# Nanobody substitutions at a β-strand surface of a CBM6 domain-containing protein

A tryptophan, set among other aromatic residues and a leucine on neighbouring β-strands, marks the binding site on this CBM6 domain-containing protein from Streptosporangiales. The binder is a 118-residue nanobody. All structures and effects described here are predicted, and none rests on a binding measurement.

Target sequence: MGAVPVVGEATAAPEGYVFAYQGSPTWVLVTMTAARRPDAYEVDLTTRDGRKVKLGNMTVQDGRGTWGATIPVAVHDILVLRFHTPGRDLLARFS

Starting nanobody: EVQLVESGGGLVQPGGSLRLSCAASGYTSGIFFMGWYRQAPGKGREFVAAIMWNGATFYADSVKGRFTISRDNSKNTVYLQMNSLRAEDTAVYYCAAILGRNFSEQYWGQGTQVTVSS

Modelled complex:
């Protein structure tokens, strides 16, 4: 399995990675390695059929941090995770 | 106190191999995620490879097929076998671990230098 890069929507600059594991439950792990400010994110997931699922809030310190959530969808159904901050969004697109 | 100690770095010719080790100590809960990142001069840290508590593995596309991550649960040690090394693999390699019960307990090693040069 590969890592899905987390990039700035406007910049395409990599800031971290998402790891997803299909299991009981299915989960995602987010590891930020070069996050720019702000340090706080609201995280959601959009499924391939367009449904949006709120996953919670992530914070980082000094551009780094980890965060995870169990999710109510299969890994195959994930289209994108979006990380919302004031003024910009980050995204991780699953292929 | 939780400590991660990397070893196995060094100077190697292109096409050569190295095996990195990361030994974890000072913890009482299980290791959820353990893996490797690398940082070349002037660049950000990039993901290399990781292994989960259940044996699932993840690889960056740039190393898939050349690097293999493995774990010795009896020693709480993770290994990175690096084959077919290239100049672009030159970096400081950092071990990272996420422990136990909440994904917010992340630890980093101090790094080990890998240099691929003729």
């Amino acid at each position: 399995m590969g890592a899905v890069p987390v990039v700035g929507e406007a910049t395409a600059a990599p800031e971290g990675y998402v790891f997803a594991y299909q299991g009981s439950p299915t989960w995602v792990l987010v590891t930020m390695t070069a996050a720019r400010r702000p340090d706080a994110y609201e995280v959601d997931l959009t499924t391939r059929d367009g449904r949006k699922v709120k996953l919670g809030n992530m914070t980082v310190q000094d551009g780094r941090g980890t965060w995870g959530a169990t999710i109510p969808v299969a890994v195959h159904d994930i289209l994108v995770l979006r990380f919302h901050t004031p003024g910009r969004d980050l995204l991780a697109r699953f292929s | 106190e939780v400590q991660l100690v990397e070893s196995g770095g060094g100077l190697v010719q292109p096409g050569g191999s190295l095996r990195l080790s990361c030994a974890a100590s000072g913890y009482t809960s299980g290791i959820f995620f353990m893996g490797w990142y690398r940082q070349a001069p002037g660049k950000g840290r990039e993901f290399v490879a990781a292994i989960m508590w259940n044996g699932a593995t993840f690889y960056a596309d740039s190393v898939k097929g050349r690097f293999t991550i493995s774990r010795d649960n009896s020693k709480n040690t993770v290994y990175l076998q690096m084959n077919s090394l290239r100049a672009e693999d030159t970096a400081v390699y950092y071990c990272a671990a996420i422990l136990g019960r909440n994904f917010s307990e992340q630890y980093w090693g101090q790094g080990t230098q890998v240099t691929v040069s003729s």

Numbering is sequential along each chain and follows no antibody scheme. Initially, the binder's CDR1 and CDR2 cover target F19, Y21 and W27, while CDR3 lies against target L29 and T66 to G68. Each step alters the parent sequence, meaning the best design so far.

## T57->L and F103->Y

In the T57->L, F103->Y variant, predicted binding is stronger than in the starting design. In CDR2, L57 forms a backbone hydrogen bond with target M1, which threonine only grazed. In CDR3, Y103 preserves the phenylalanine's packing on target L29, W67 and G68 and its backbone hydrogen bond to T66. Binder M52 also gains target F19. Neither substitution is isolated, and both enter the parent sequence.

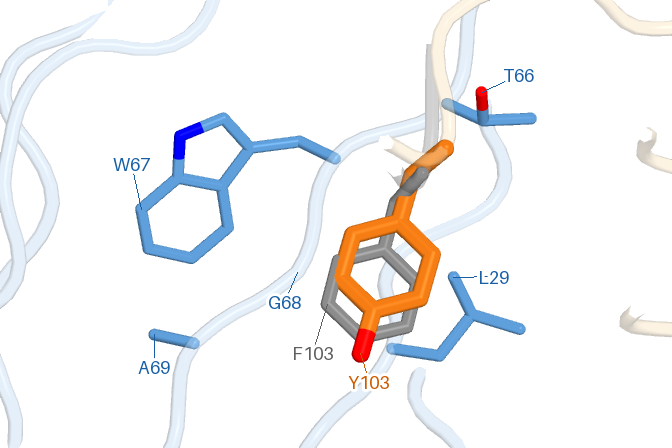
F103->Y beside target L29, T66, W67 and G68, with the old side chain gray, the new one orange and target residues blue. Only one of the repeated predictions is pictured each time, with dashes for its possible hydrogen bonds; the description keeps to bonds found in a majority of the models.

## A56->F and F58->I

A56->F with F58->I is a large predicted regression from the parent sequence. In the parent's CDR2, A56 sits against target Y21 and F58 covers target M1, F19 and A20. The variant has no reliable placement, so crowding at 56 and loss of the ring at 58 are only possible causes.

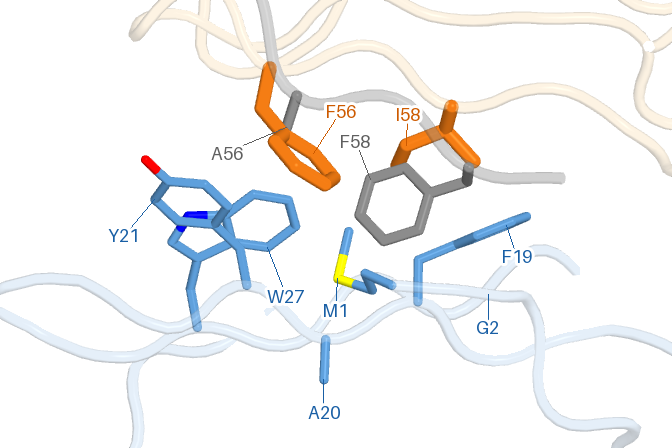
F58->I and A56->F near target M1, F19, A20 and Y21.

## L57->T and Y103->A

Where L57->T and Y103->A are made, predicted affinity falls steeply. T57 gives up the bond to target M1, and A103 loses target L29 and G68, merely brushing T66 and W67. Since T57 simply restores the starting residue, the missing ring is the likelier main cause.

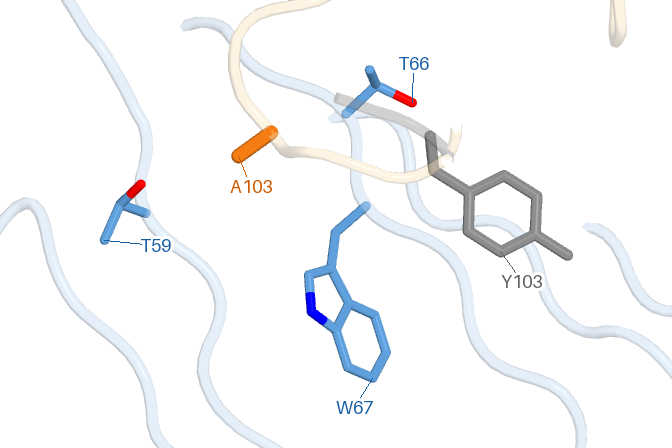
Y103->A near target T66 and W67, with the old binder laid onto the new pose.

## F33->H, A56->V and Y103->D

In the F33->H, A56->V, Y103->D variant, modelled binding is weaker than in the parent sequence. In CDR1, H33 retains the phenylalanine's contacts with target F19 and L29, but V56 leaves target Y21. D103 keeps the backbone bond to target T66 and none of the packing, plausibly because a short carboxylate suits this nonpolar patch poorly. Neighbouring contacts also rearrange, so the cost cannot be apportioned.

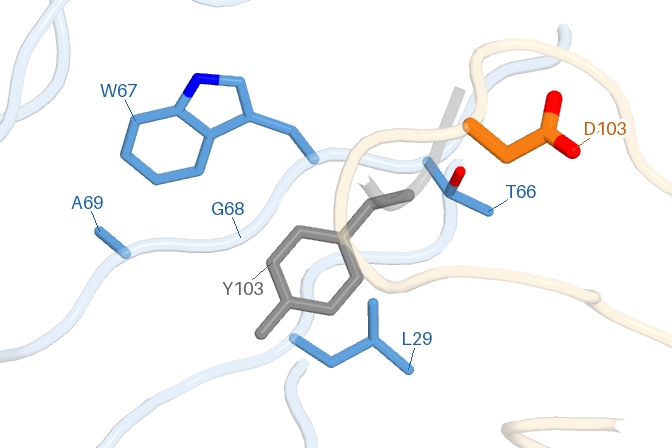
Y103->D beside target L29, T66, W67 and G68.

## F58->D, S104->G and Q106->H

Together, F58->D, S104->G and Q106->H mark a severe predicted regression, and the complex cannot be modelled with confidence. In the parent's CDR3, S104 skims target T66 and Q106 rests on it. Replacing the F58 ring with a charge beside target F19 is a plausible cause, although the CDR3 substitutions may contribute.

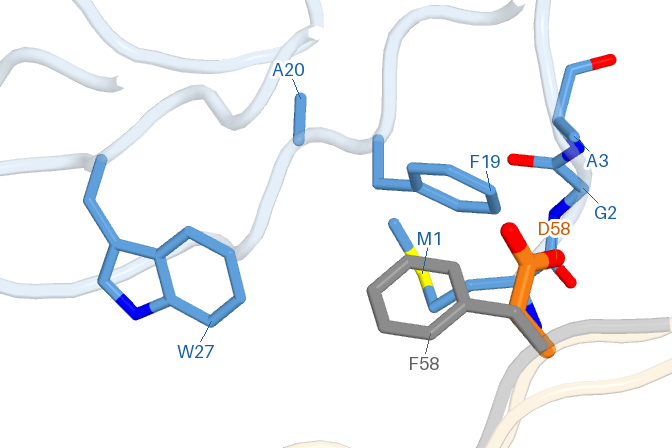
F58->D near target M1, F19 and A20, with the variant laid onto the earlier design's pose.

## F32->I and N54->S

With F32->I and N54->S, expected affinity slips. F32, in CDR1, lies against target W27 and L29, whereas I32 makes no lasting contact. In CDR2, S54 settles on target Y21, which asparagine only skirted in the parent sequence. That gain may be too small to offset the lost aromatic packing.

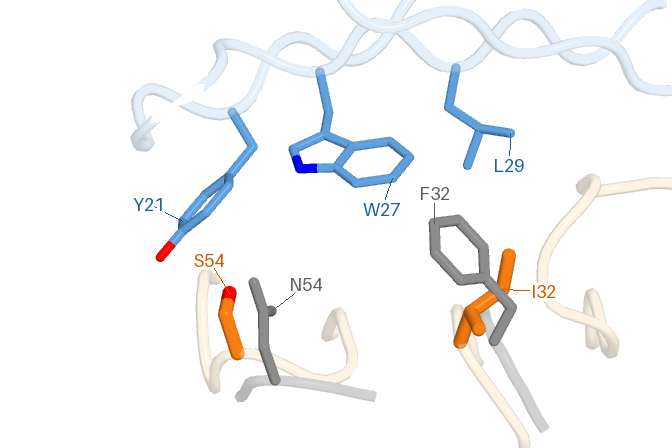
N54->S and F32->I near target Y21, W27 and L29.

## F32->W, F33->Y and S104->D

In the F32->W, F33->Y, S104->D variant, predicted binding is far weaker than in the parent sequence. W32 loses target W27 and L29, suggesting that a larger ring does not fit here. Y33 still meets target F19 and L29, and D104 grazes target T66 as serine did, though their added polarity could carry a cost.

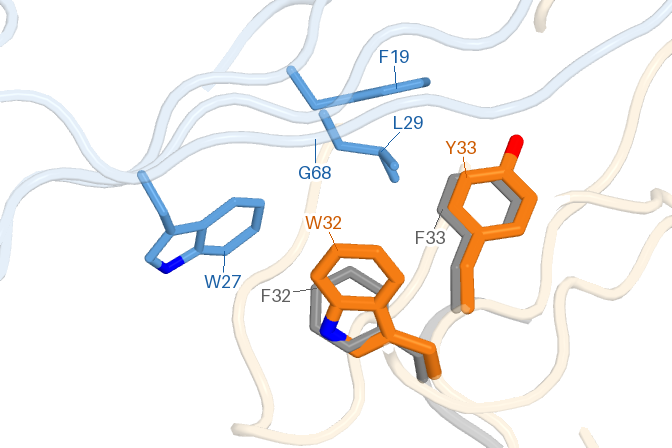
F33->Y and F32->W near target F19, W27 and L29.

## G100->I

G100->I alone is a predicted regression from the parent sequence. Neither residue at this CDR3 position touches the target steadily, yet binder M52 loses target F19 and binder Y103 loses target G68. The effect appears indirect, perhaps through altered loop shape.

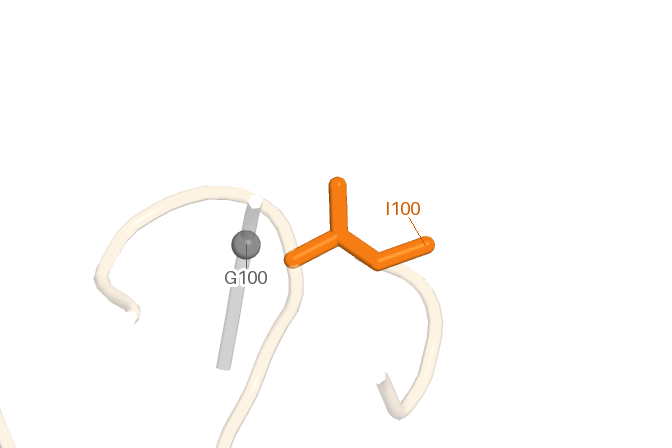
G100->I, with no target residue close enough to be drawn.

## I98->E

Where I98->E is made, computed affinity drops sharply, and no dependable binding mode emerges. I98, in CDR3, fits against target L29 and T66. Glutamate probably brings an unpaired charge into this largely nonpolar contact.

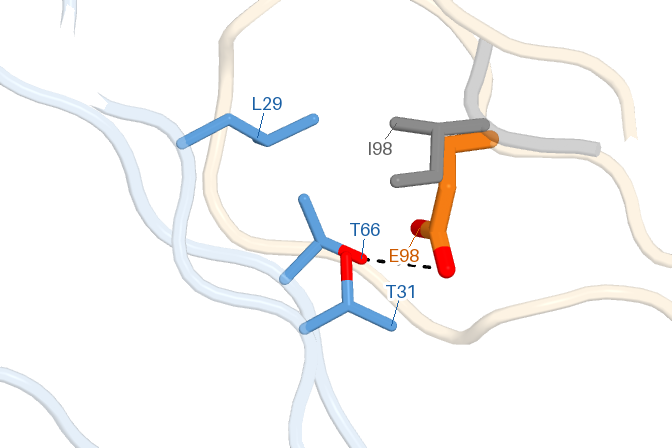
I98->E near target L29, T31 and T66.

## G100->I, Y103->F and Q106->M

In the G100->I, Y103->F, Q106->M variant, modelled binding is stronger than in the parent sequence. I100 remains clear of the target, and F103 keeps target L29, W67 and the T66 bond while releasing G68. M106 reaches target T31 as well as T66, whose methyl groups may suit its nonpolar chain. Binder Y37 gains a hydrogen bond to target T31, and binder S104 pairs with the target T66 backbone.

Because G100->I was unfavorable alone, the gain probably comes from the other substitutions or from the combination. All three are carried forward.

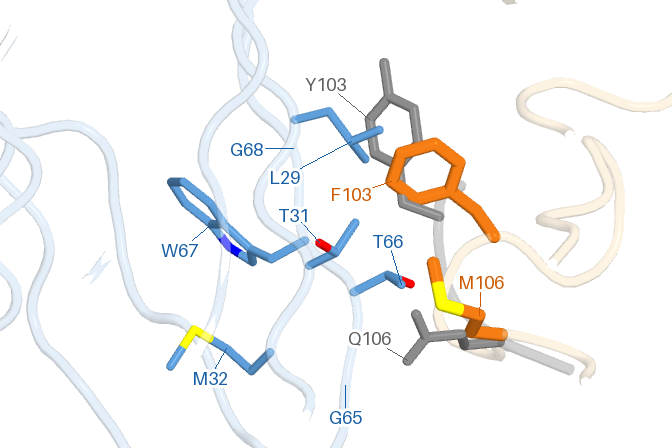
Y103->F and Q106->M beside target L29, T31, T66 and W67.

## E105->I

E105->I is a predicted improvement on the parent sequence and is retained. Both side chains at this CDR3 position only brush target T66, so contacts do not explain the gain. Removing a charge or favoring an extended backbone might help.

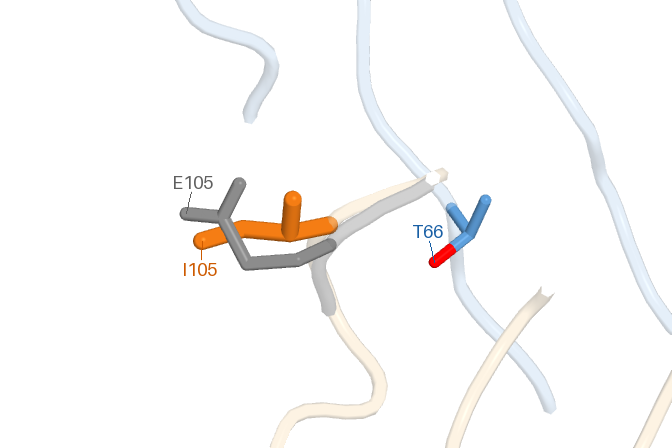
E105->I beside target T66.

## F103->N

With F103->N, expected affinity falls markedly. N103 preserves the backbone bond to target T66 but loses the packing on target L29 and W67. This lone substitution indicates that the bond is insufficient without the ring's nonpolar surface.

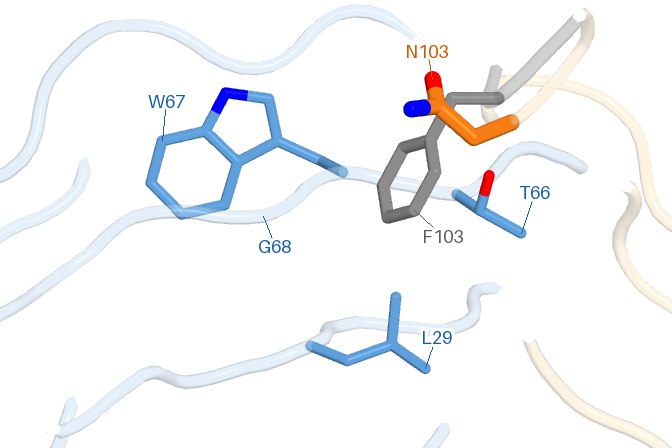
F103->N beside target L29, T66, W67 and G68.

## F58->R and S104->R

In the F58->R, S104->R variant, predicted binding is much weaker than in the parent sequence. R58 contacts target G2 and F19 but abandons M1 and A20, and nearby CDR2 contacts lapse. R104 gains a hydrogen bond to the target T59 backbone and still bonds to T66, but loses serine's backbone-to-backbone pairing. Either long, charged side chain could disturb the fit.

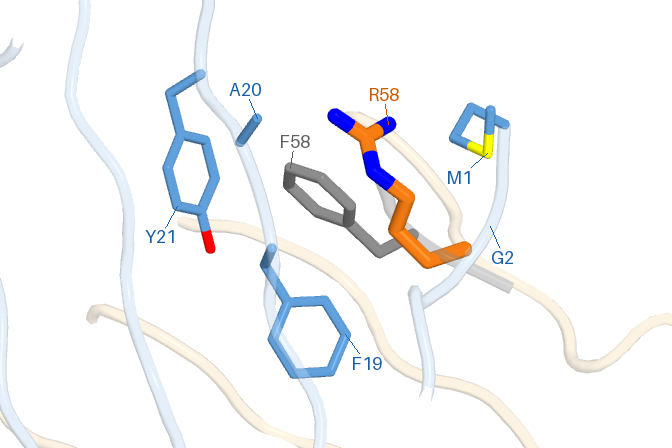
F58->R near target M1, G2, F19 and A20.

## F32->L, F33->M and F103->L

The set F32->L, F33->M and F103->L gives a large predicted regression. L32 keeps target L29 but loses W27, M33 has no stable contact, and L103 moves from target L29 and W67 to W27. The backbone bonds to target M1 from L57, and to T66 from positions 103 and 104, also suffer. Hydrophobicity alone apparently cannot replace these rings collectively.

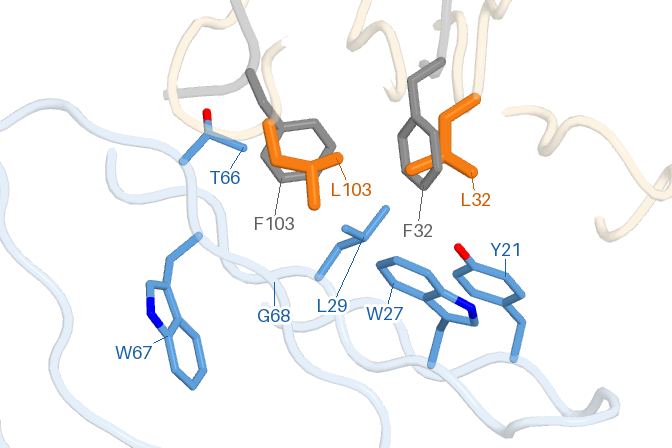
F103->L and F32->L near target W27, L29, T66 and W67.

## F33->I

Where F33->I is made, modelled affinity declines steeply. I33 holds target F19 but no longer reaches L29, and binder M52, F58 and F103 each lose some packing. A flat ring seems necessary to span F19 and L29, as histidine and tyrosine also do.

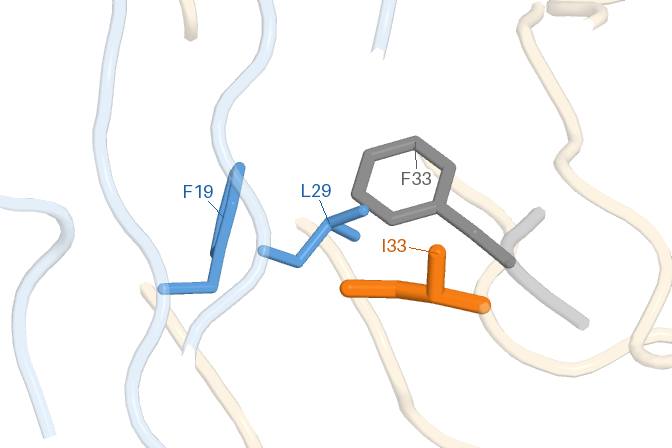
F33->I beside target F19 and L29.

## F58->D, F103->W and S104->H

In the F58->D, F103->W, S104->H variant, predicted binding is far weaker than in the parent sequence, with no trustworthy placement. The substitutions remove the ring covering target F19 and A20, enlarge the ring against target L29 and W67, and add bulk beside target T66. Their individual effects are unresolved.

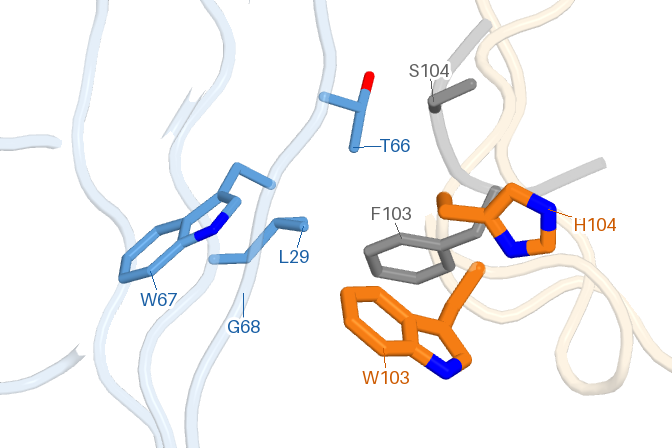
F103->W and S104->H near target L29, T66, W67 and G68.

## The resulting design and the target's preferences

The best design overall carries T57->L, G100->I, Q106->M and E105->I, with position 103 returned to phenylalanine. Its interface is confidently modelled, and its predicted binding is far better than that of the starting nanobody.

Final nanobody: EVQLVESGGGLVQPGGSLRLSCAASGYTSGIFFMGWYRQAPGKGREFVAAIMWNGALFYADSVKGRFTISRDNSKNTVYLQMNSLRAEDTAVYYCAAILIRNFSIMYWGQGTQVTVSS

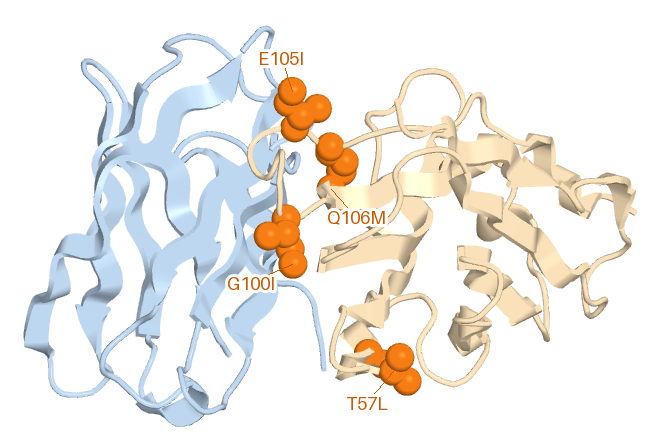
The final complex, with the target pale blue, the binder pale orange and side chains that differ from the start as orange spheres.

The predictions favor a binder that covers target F19, W27, L29 and W67 with aromatic and other nonpolar side chains. Single substitutions support phenylalanine at binder position 33, an uncharged hydrophobic residue at 98, and a ring at 103, where tyrosine is also accommodated. Phenylalanine is likewise favored at 32 and 58, although these positions change only in combinations. Binder F47, M52 and W53 add packing but are untested.

Around this core, the preferred design has backbone hydrogen bonds from binder L57 and Y59 to target M1 and from F103 and S104 to target T66, with isoleucine at 105 and methionine at 106. The predictions discourage charge at 98 and probably 58, small or polar replacements for the ring at 103, and aliphatic or oversized substitutes for the interface phenylalanines.